# Substitutions in a nanobody against a bacterial globin domain

The target was a globin family profile domain-containing protein from a Rhodospirillaceae bacterium, possibly a single domain of a larger chain. The site was mostly helical, with some adjoining loop residues, and mixed acidic, polar and hydrophobic side chains.

Target sequence: METPDIEFQDEANTLNFQSASDKFYNVLQNDLPEFTQLFTNPEKQHMMFYAALRSIDGLKDNKTKLAVYLRSIGVKHKMLGLTHYHMEIGRNAFEQAIFAGGKDLTHDQRQFYIDSFSQIEKNMGF

Starting nanobody: QVQLVESGGGLVQAGGSLRLSCAASGSTSGIKAWGWYRQAPGKQRELVAAITKGKPAEYADSVKGRFTLSRDNAKNTVYLQMNSLKPEDTAVYYCNVYAGRTYWGQGTQVTVSS

Predicted complex (target, then binder):
């Protein structure tokens, strides 16, 4: 069974996760030379970022599950020993990623992902 | 749009001190963070010290207590005071700034002899 109108409408109103992931990775690689030292497998990290964005999107209508998910990401990343310097660059990279993948989204729609990242930062201790 | 000039490197005996300077020019009002990196022969460039707007200076564990980062906002300059230097501190030291993207200086050589 095919529902092209629904699928087309969803694509026009959703984040382009691949474009966002590609942009995030590109910005971090360019702006943080120690990026590859912080992560053991850049391709896996790229795929994990893509999956995280999809998960955040899939949980947008369930605040409780979203909060639990964002906390789990924050706790996992807390052990990296990141500094405020790293987070400044990472936040900007994430914002660029959401604009690159969210060109057809409203400000409020993009803000949802940016707020989710802010919650992850808080859960990391920033 | 931001140009960085490092100075203050040189040859010093173990236990000695050096003070590095990094002066920024150009479109400096957007600078959000300053960093000092170093790259030893055969190693990857590593962050040594950083100062982010509104936050205290942060240091790599290998230099805590020996290095002090300070900023002179009037001169758009940061300094890295390096005390109790060790041969392991031998590297090219690079200043960078983050202002929407990362800008780098040319680097200054620090050599610590035993």
């Amino acid at each position: 069974m095919e529902t092209p109108d629904i699928e087309f409408q969803d694509e026009a109103n959703t984040l382009n996760f691949q474009s966002a992931s590609d942009k995030f990775y590109n910005v971090l690689q360019n702006d943080l030379p120690e990026f590859t030292q912080l992560f053991t497998n850049p391709e896996k990290q790229h795929m994990m970022f893509y999956a995280a964005l999809r998960s955040i999107d899939g949980l947008k209508d369930n605040k409780t599950k979203l909060a639990v998910y964002l906390r789990s990401i924050g706790v996992k990343h807390k052990m990296l020993g990141l500094t405020h310097y790293h987070m400044e660059i990472g936040r900007n990279a994430f914002e660029q990623a959401i604009f690159a993948g969210g060109k057809d989204l409203t400000h409020d729609q993009r803000q949802f992902y940016i707020d989710s990242f802010s919650q992850i930062e808080k859960n990391m201790g920033f | 749009q931001v140009q960085l000039v490092e100075s203050g490197g040189g040859l010093v005996q173990a236990g000695g001190s050096l003070r590095l300077s990094c002066a920024a020019s150009g479109s400096t009002s957007g600078i959000k963070a300053w960093g000092w990196y170093r790259q030893a022969p055969g190693k990857q460039r590593e962050l040594v010290a950083a100062i982010t707007k509104g936050k205290p200076a942060e240091y790599a564990d290998s230099v805590k207590g020996r290095f002090t980062l300070s900023r002179d906002n009037a001169k758009n300059t940061v300094y890295l005071q390096m005390n109790s230097l060790k041969p392991e501190d031998t590297a090219v030291y690079y200043c960078n700034v983050y202002a929407g993207r990362t800008y780098w200086g040319q680097g200054t050589q620090v050599t610590v002899s035993s």

Numbering runs sequentially along each chain and follows no antibody scheme. All structures and binding outcomes here were computed, and none was measured.

Initially, the nanobody's CDR2 lay against target Thr83, His84 and Tyr85, while CDR3 reached from target Asp31 to Asn92. CDR1 touched target Tyr85 and Glu88, and the framework met target Pro33, Glu34, Gln37 and Tyr85. Each variant was built on, and compared with, the best design so far, called the reference.

## E58D

With E58D in CDR2, predicted affinity fell. Binder Glu58 had packed against target Thr83 and His84 and hydrogen-bonded to the backbone of His84 and Tyr85. Aspartate kept only the Thr83 contact and the His84 backbone bond. The charge was unchanged, so the shorter reach was the likely problem.

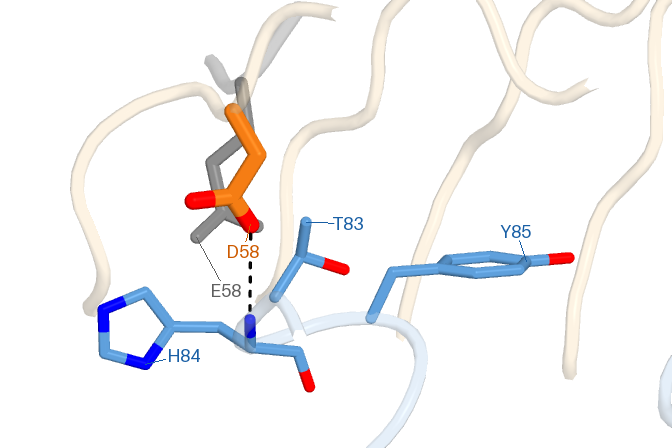
E58D beside target Thr83, His84 and Tyr85, with the old side chain gray, the new one orange and target residues blue. Only one of the repeated predictions is pictured each time, with dashes for its possible hydrogen bonds; a bond that most other predictions lack is treated as absent in the text.

## A50Y

A50Y, also in CDR2, was expected to hurt badly. Binder Ala50 had rested against target Tyr85, and with tyrosine there the complex could not be modelled with confidence. A space suited to a methyl group probably could not take a ring.

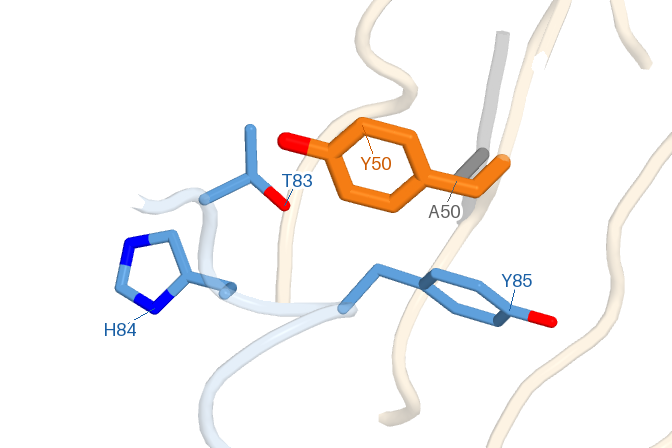
A50Y with target Thr83, His84 and Tyr85.

## K32Y

The CDR1 substitution K32Y came out behind in the prediction. Like lysine, tyrosine lay against target Glu88, but binder Tyr37 lost its packing on target Pro33, and binder Tyr98 its packing on target Asp31. The bulky ring may have shifted how the nanobody sat.

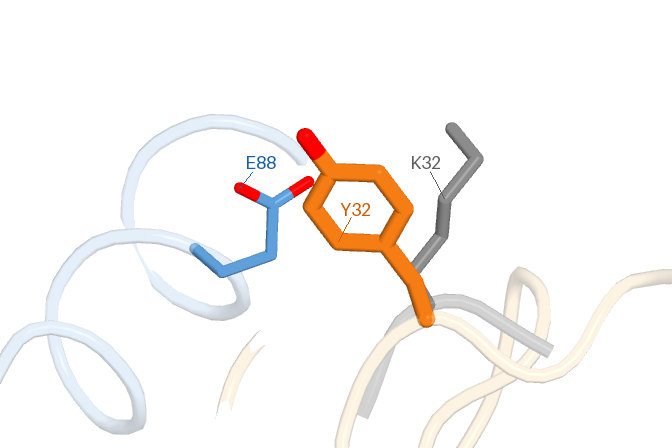
K32Y next to target Glu88.

## Y98E

Predicted affinity dropped sharply with Y98E in CDR3. Binder Tyr98 had lain against target Asp31, Glu88, Ile89 and Asn92, hydrogen-bonding to the last. The variant had no reliable placement. Glutamate removed the ring and brought a negative charge close to acidic residues, and either could have been costly.

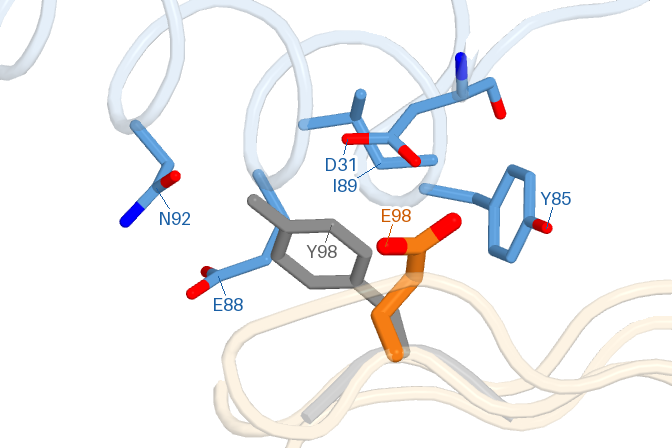
Y98E laid onto the earlier design's pose, with target Asp31, Tyr85, Glu88, Ile89 and Asn92.

## K32A

K32A left predicted affinity about level, and the reference stayed as it was. Alanine still touched target Glu88. Lysine's charge therefore seemed to add little, which suggested that tyrosine's trouble here had been its bulk.

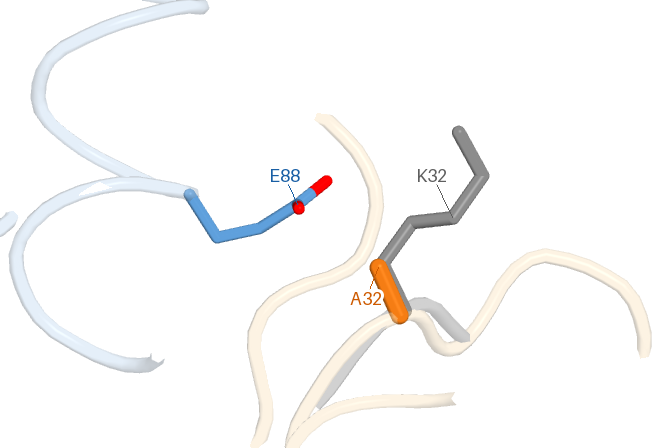
K32A next to target Glu88.

## A50F

A50F came out far behind in the prediction. The snug contact of binder Ala50 with target Tyr85 again gave way to an uncertain complex. Phenylalanine lacks tyrosine's hydroxyl, so ring size was the likelier cause in both cases.

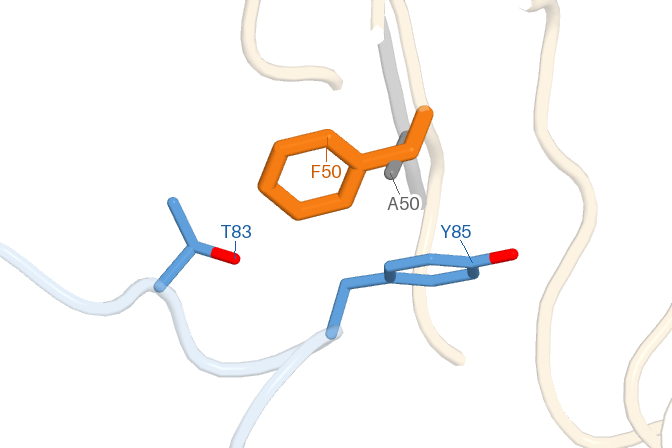
A50F with target Thr83 and Tyr85.

## E58N and T102N

Together, E58N in CDR2 and T102N in CDR3 were expected to hurt severely. Binder Glu58 had held the target's Thr83 to Tyr85 stretch, while binder Thr102 had packed on target Asp31 and hydrogen-bonded to it through backbone and side chain. No dependable binding mode emerged, and this variant could not apportion the loss between the substitutions.

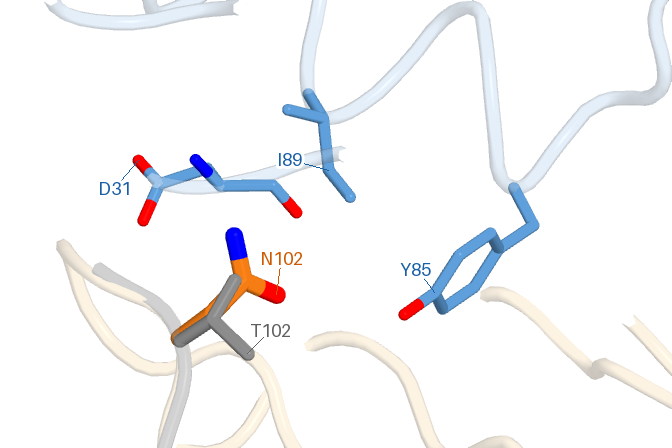
T102N laid onto the earlier design's pose, with target Asp31, Tyr85 and Ile89.

## T102P

Predicted affinity rose with T102P, which became the reference. Proline, having neither a hydroxyl nor a backbone NH, gave up threonine's hydrogen bonds to target Asp31 but still packed against it. Meanwhile binder Tyr98 gained a hydrogen bond to Asp31, and the backbone of binder Gly100 gained one to target Asn92. Proline may have stiffened CDR3 in a shape that served its neighbours better.

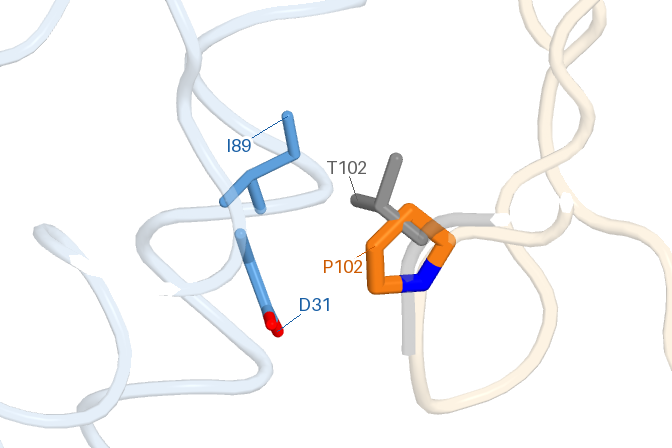
T102P with target Asp31 and Ile89.

## Y98H and R101N

The CDR3 pair Y98H and R101N came out ahead in the prediction and joined T102P in the reference. Binder Tyr98 had hydrogen-bonded to target Asp31 and Asn92. Histidine lost those bonds and the packing on Glu88 and Asn92, stayed against Asp31 and Ile89, and now both packed on and hydrogen-bonded to target Tyr85. Binder Arg101 had only grazed Asp31, and asparagine made no lasting contact.

Hydrogen bonds were also gained from binder Tyr37 to Tyr85 and from binder Glu58 to its backbone. A smaller polar ring may have let the nanobody close around Tyr85, although neither substitution was tested alone.

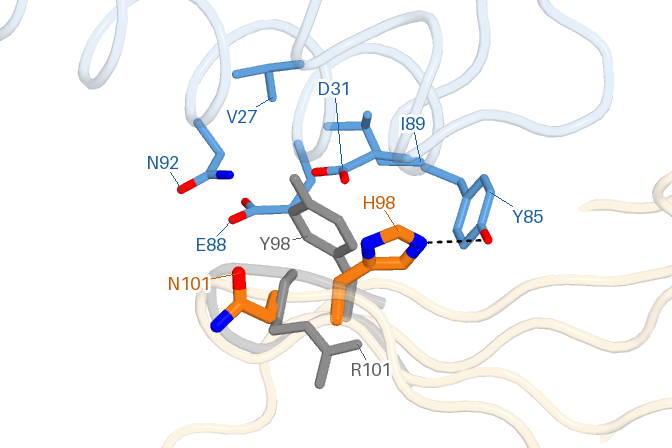
Y98H and R101N with target Val27, Asp31, Tyr85, Glu88, Ile89 and Asn92.

## K55G

K55G in CDR2 was expected to help, and was carried forward with the earlier three substitutions. Lysine had packed on target His84, which glycine hardly touched, but binder Pro56 took up that contact. Binder Thr52 exchanged its hydrogen bond to the target Tyr85 backbone for packing against that residue. Glycine's small size and backbone freedom plausibly let the loop settle closer.

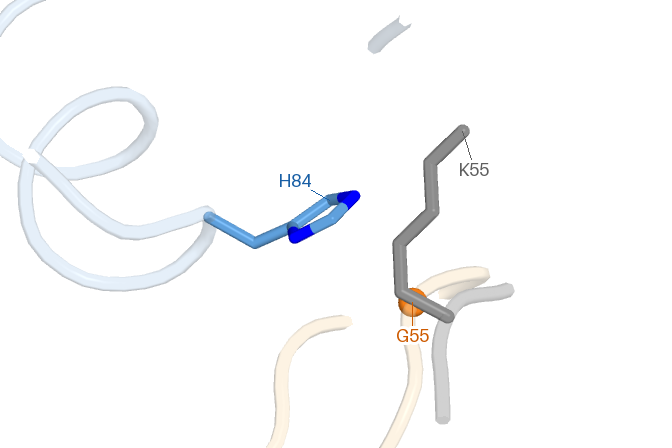
K55G next to target His84.

## E58L

E58L brought a steep fall in predicted affinity. In this reference, binder Glu58 had its original contacts plus a further hydrogen bond to target His84. With leucine, the nanobody found no convincing position. A hydrocarbon side chain cannot accept hydrogen bonds, which probably mattered against exposed backbone.

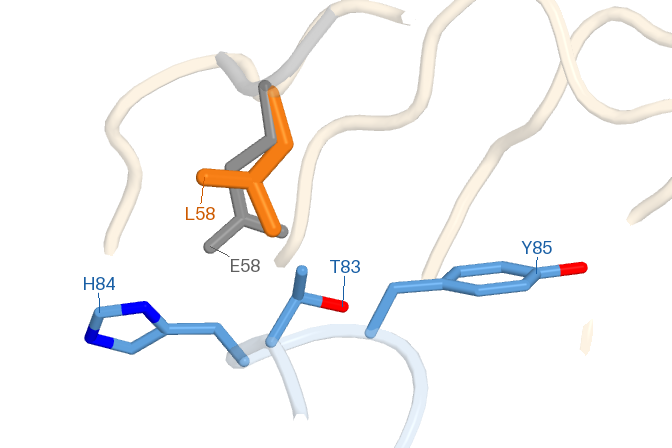
E58L laid onto the earlier design's pose, with target Thr83, His84 and Tyr85.

## G35L

The prediction put G35L, in CDR1, far behind. Binder Gly35 had just brushed target Tyr85, and leucine packed against it. However, binder Tyr37 and Asn96 both lost their hydrogen bonds to Tyr85, and Tyr37 its packing too. Leucine apparently filled space that the target's ring needed to reach these partners.

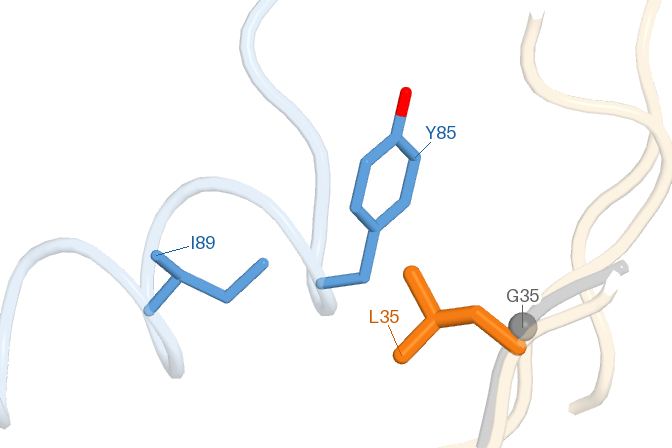
G35L with target Tyr85 and Ile89.

## G100Y and P102Y

Combining G100Y and P102Y in CDR3 was expected to hurt greatly. Binder Tyr100 touched target Gln96 but lost glycine's backbone bond to Asn92. Binder Tyr102 kept proline's contact with target Asp31 and added Ile89.

Binder His98 gained packing on Asn92 but lost its Asp31 contact and its hydrogen bond to Tyr85, while binder Thr52 came away from target Glu88. The new rings may have distorted the loop, though their separate effects were unresolved.

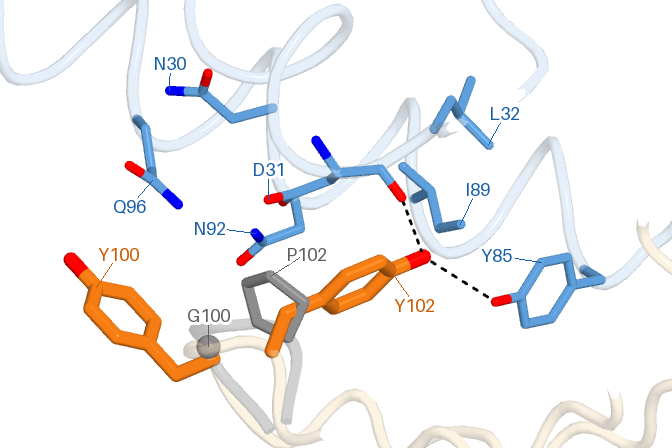
P102Y and G100Y with target Asn30, Asp31, Leu32, Tyr85, Ile89, Asn92 and Gln96.

## E58N

On its own, E58N sent predicted affinity far down. The hold of binder Glu58 on target Thr83, His84 and Tyr85 was replaced by no trustworthy arrangement. Asparagine can hydrogen-bond, but it is shorter and neutral, so polarity alone seemed insufficient. This substitution could have accounted for the earlier loss with T102N, although the reference had since changed.

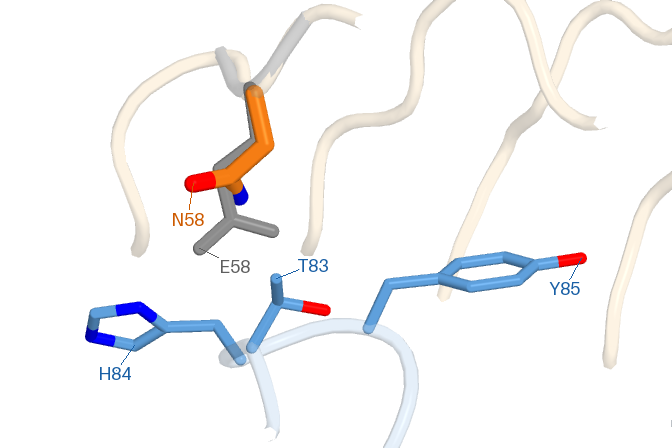
E58N laid onto the earlier design's pose, with target Thr83, His84 and Tyr85.

## G35D

G35D was expected to hurt substantially. Where binder Gly35 had sat at the edge of target Tyr85, aspartate left the docking uncertain. Since both a hydrophobic and an acidic side chain fared poorly, lack of room was the simplest inference, perhaps compounded here by a buried charge.

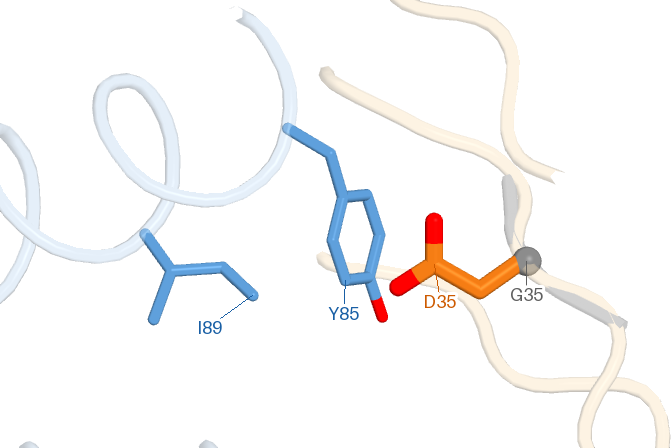
G35D laid onto the earlier design's pose, with target Tyr85 and Ile89.

## E58D revisited

On the updated reference, E58D again came out behind in the prediction. Aspartate touched target Thr83 but kept none of glutamate's hydrogen bonds to His84 and Tyr85, and binder Thr52 lost its packing on Tyr85. The loss was milder than with asparagine or leucine, suggesting that both charge and length counted.

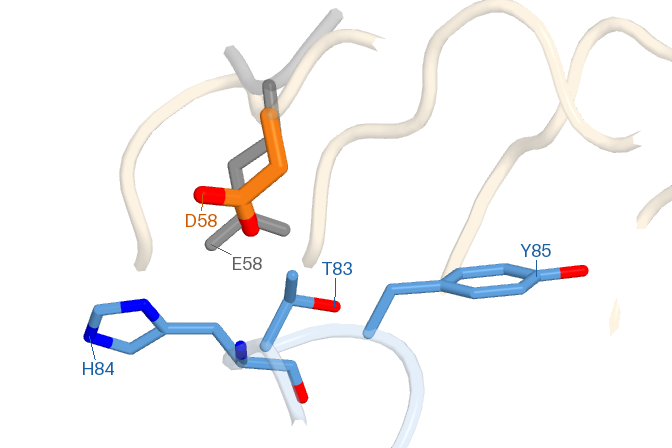
E58D with target Thr83, His84 and Tyr85.

## The resulting design

The best design carried K55G, Y98H, R101N and T102P. It came out far ahead of the starting nanobody in the prediction, with a confidently modelled interface.

Final sequence: QVQLVESGGGLVQAGGSLRLSCAASGSTSGIKAWGWYRQAPGKQRELVAAITKGGPAEYADSVKGRFTLSRDNAKNTVYLQMNSLKPEDTAVYYCNVHAGNPYWGQGTQVTVSS

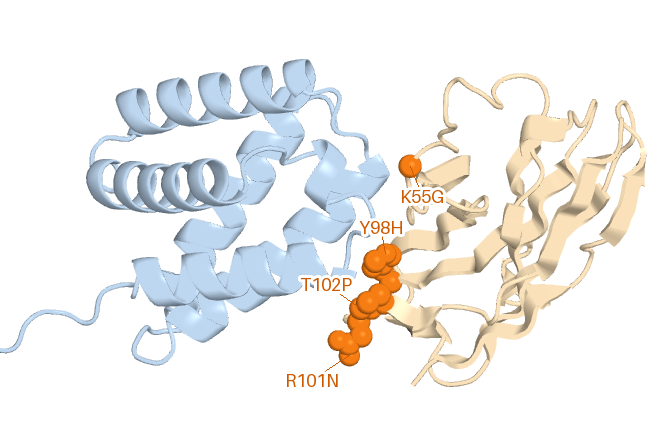
The whole final complex, with the target pale blue, the binder pale orange and side chains that differ from the start as orange spheres.

## What the predictions favored at this site

The modelled interface centred on target Tyr85. Binder Ala33, Tyr37, Leu47, Ala50, Thr52 and His98 packed around it, with hydrogen bonds from Tyr37, Asn96 and His98. The predictions favored leaving it room, with glycine at binder position 35 and alanine at 50. Beside it, the backbone of target His84 and Tyr85 was best served by the long, acidic binder Glu58, while Gly55 was preferred to lysine and left Pro56 against His84.

Toward target Asp31, Ile89 and Asn92, the predictions favored a ring at binder position 98, with histidine accompanied by Asn101 doing best, along with Pro102 and the retained Gly100. Position 32 accepted lysine or alanine. Framework Tyr37, Gln44 and Trp104 covered target Pro33, Glu34 and Gln37, but were never varied.

The predictions argued against added bulk at binder positions 32, 35 and 50, acids at 35 and 98, shorter or neutral replacements for Glu58, and paired tyrosines at 100 and 102.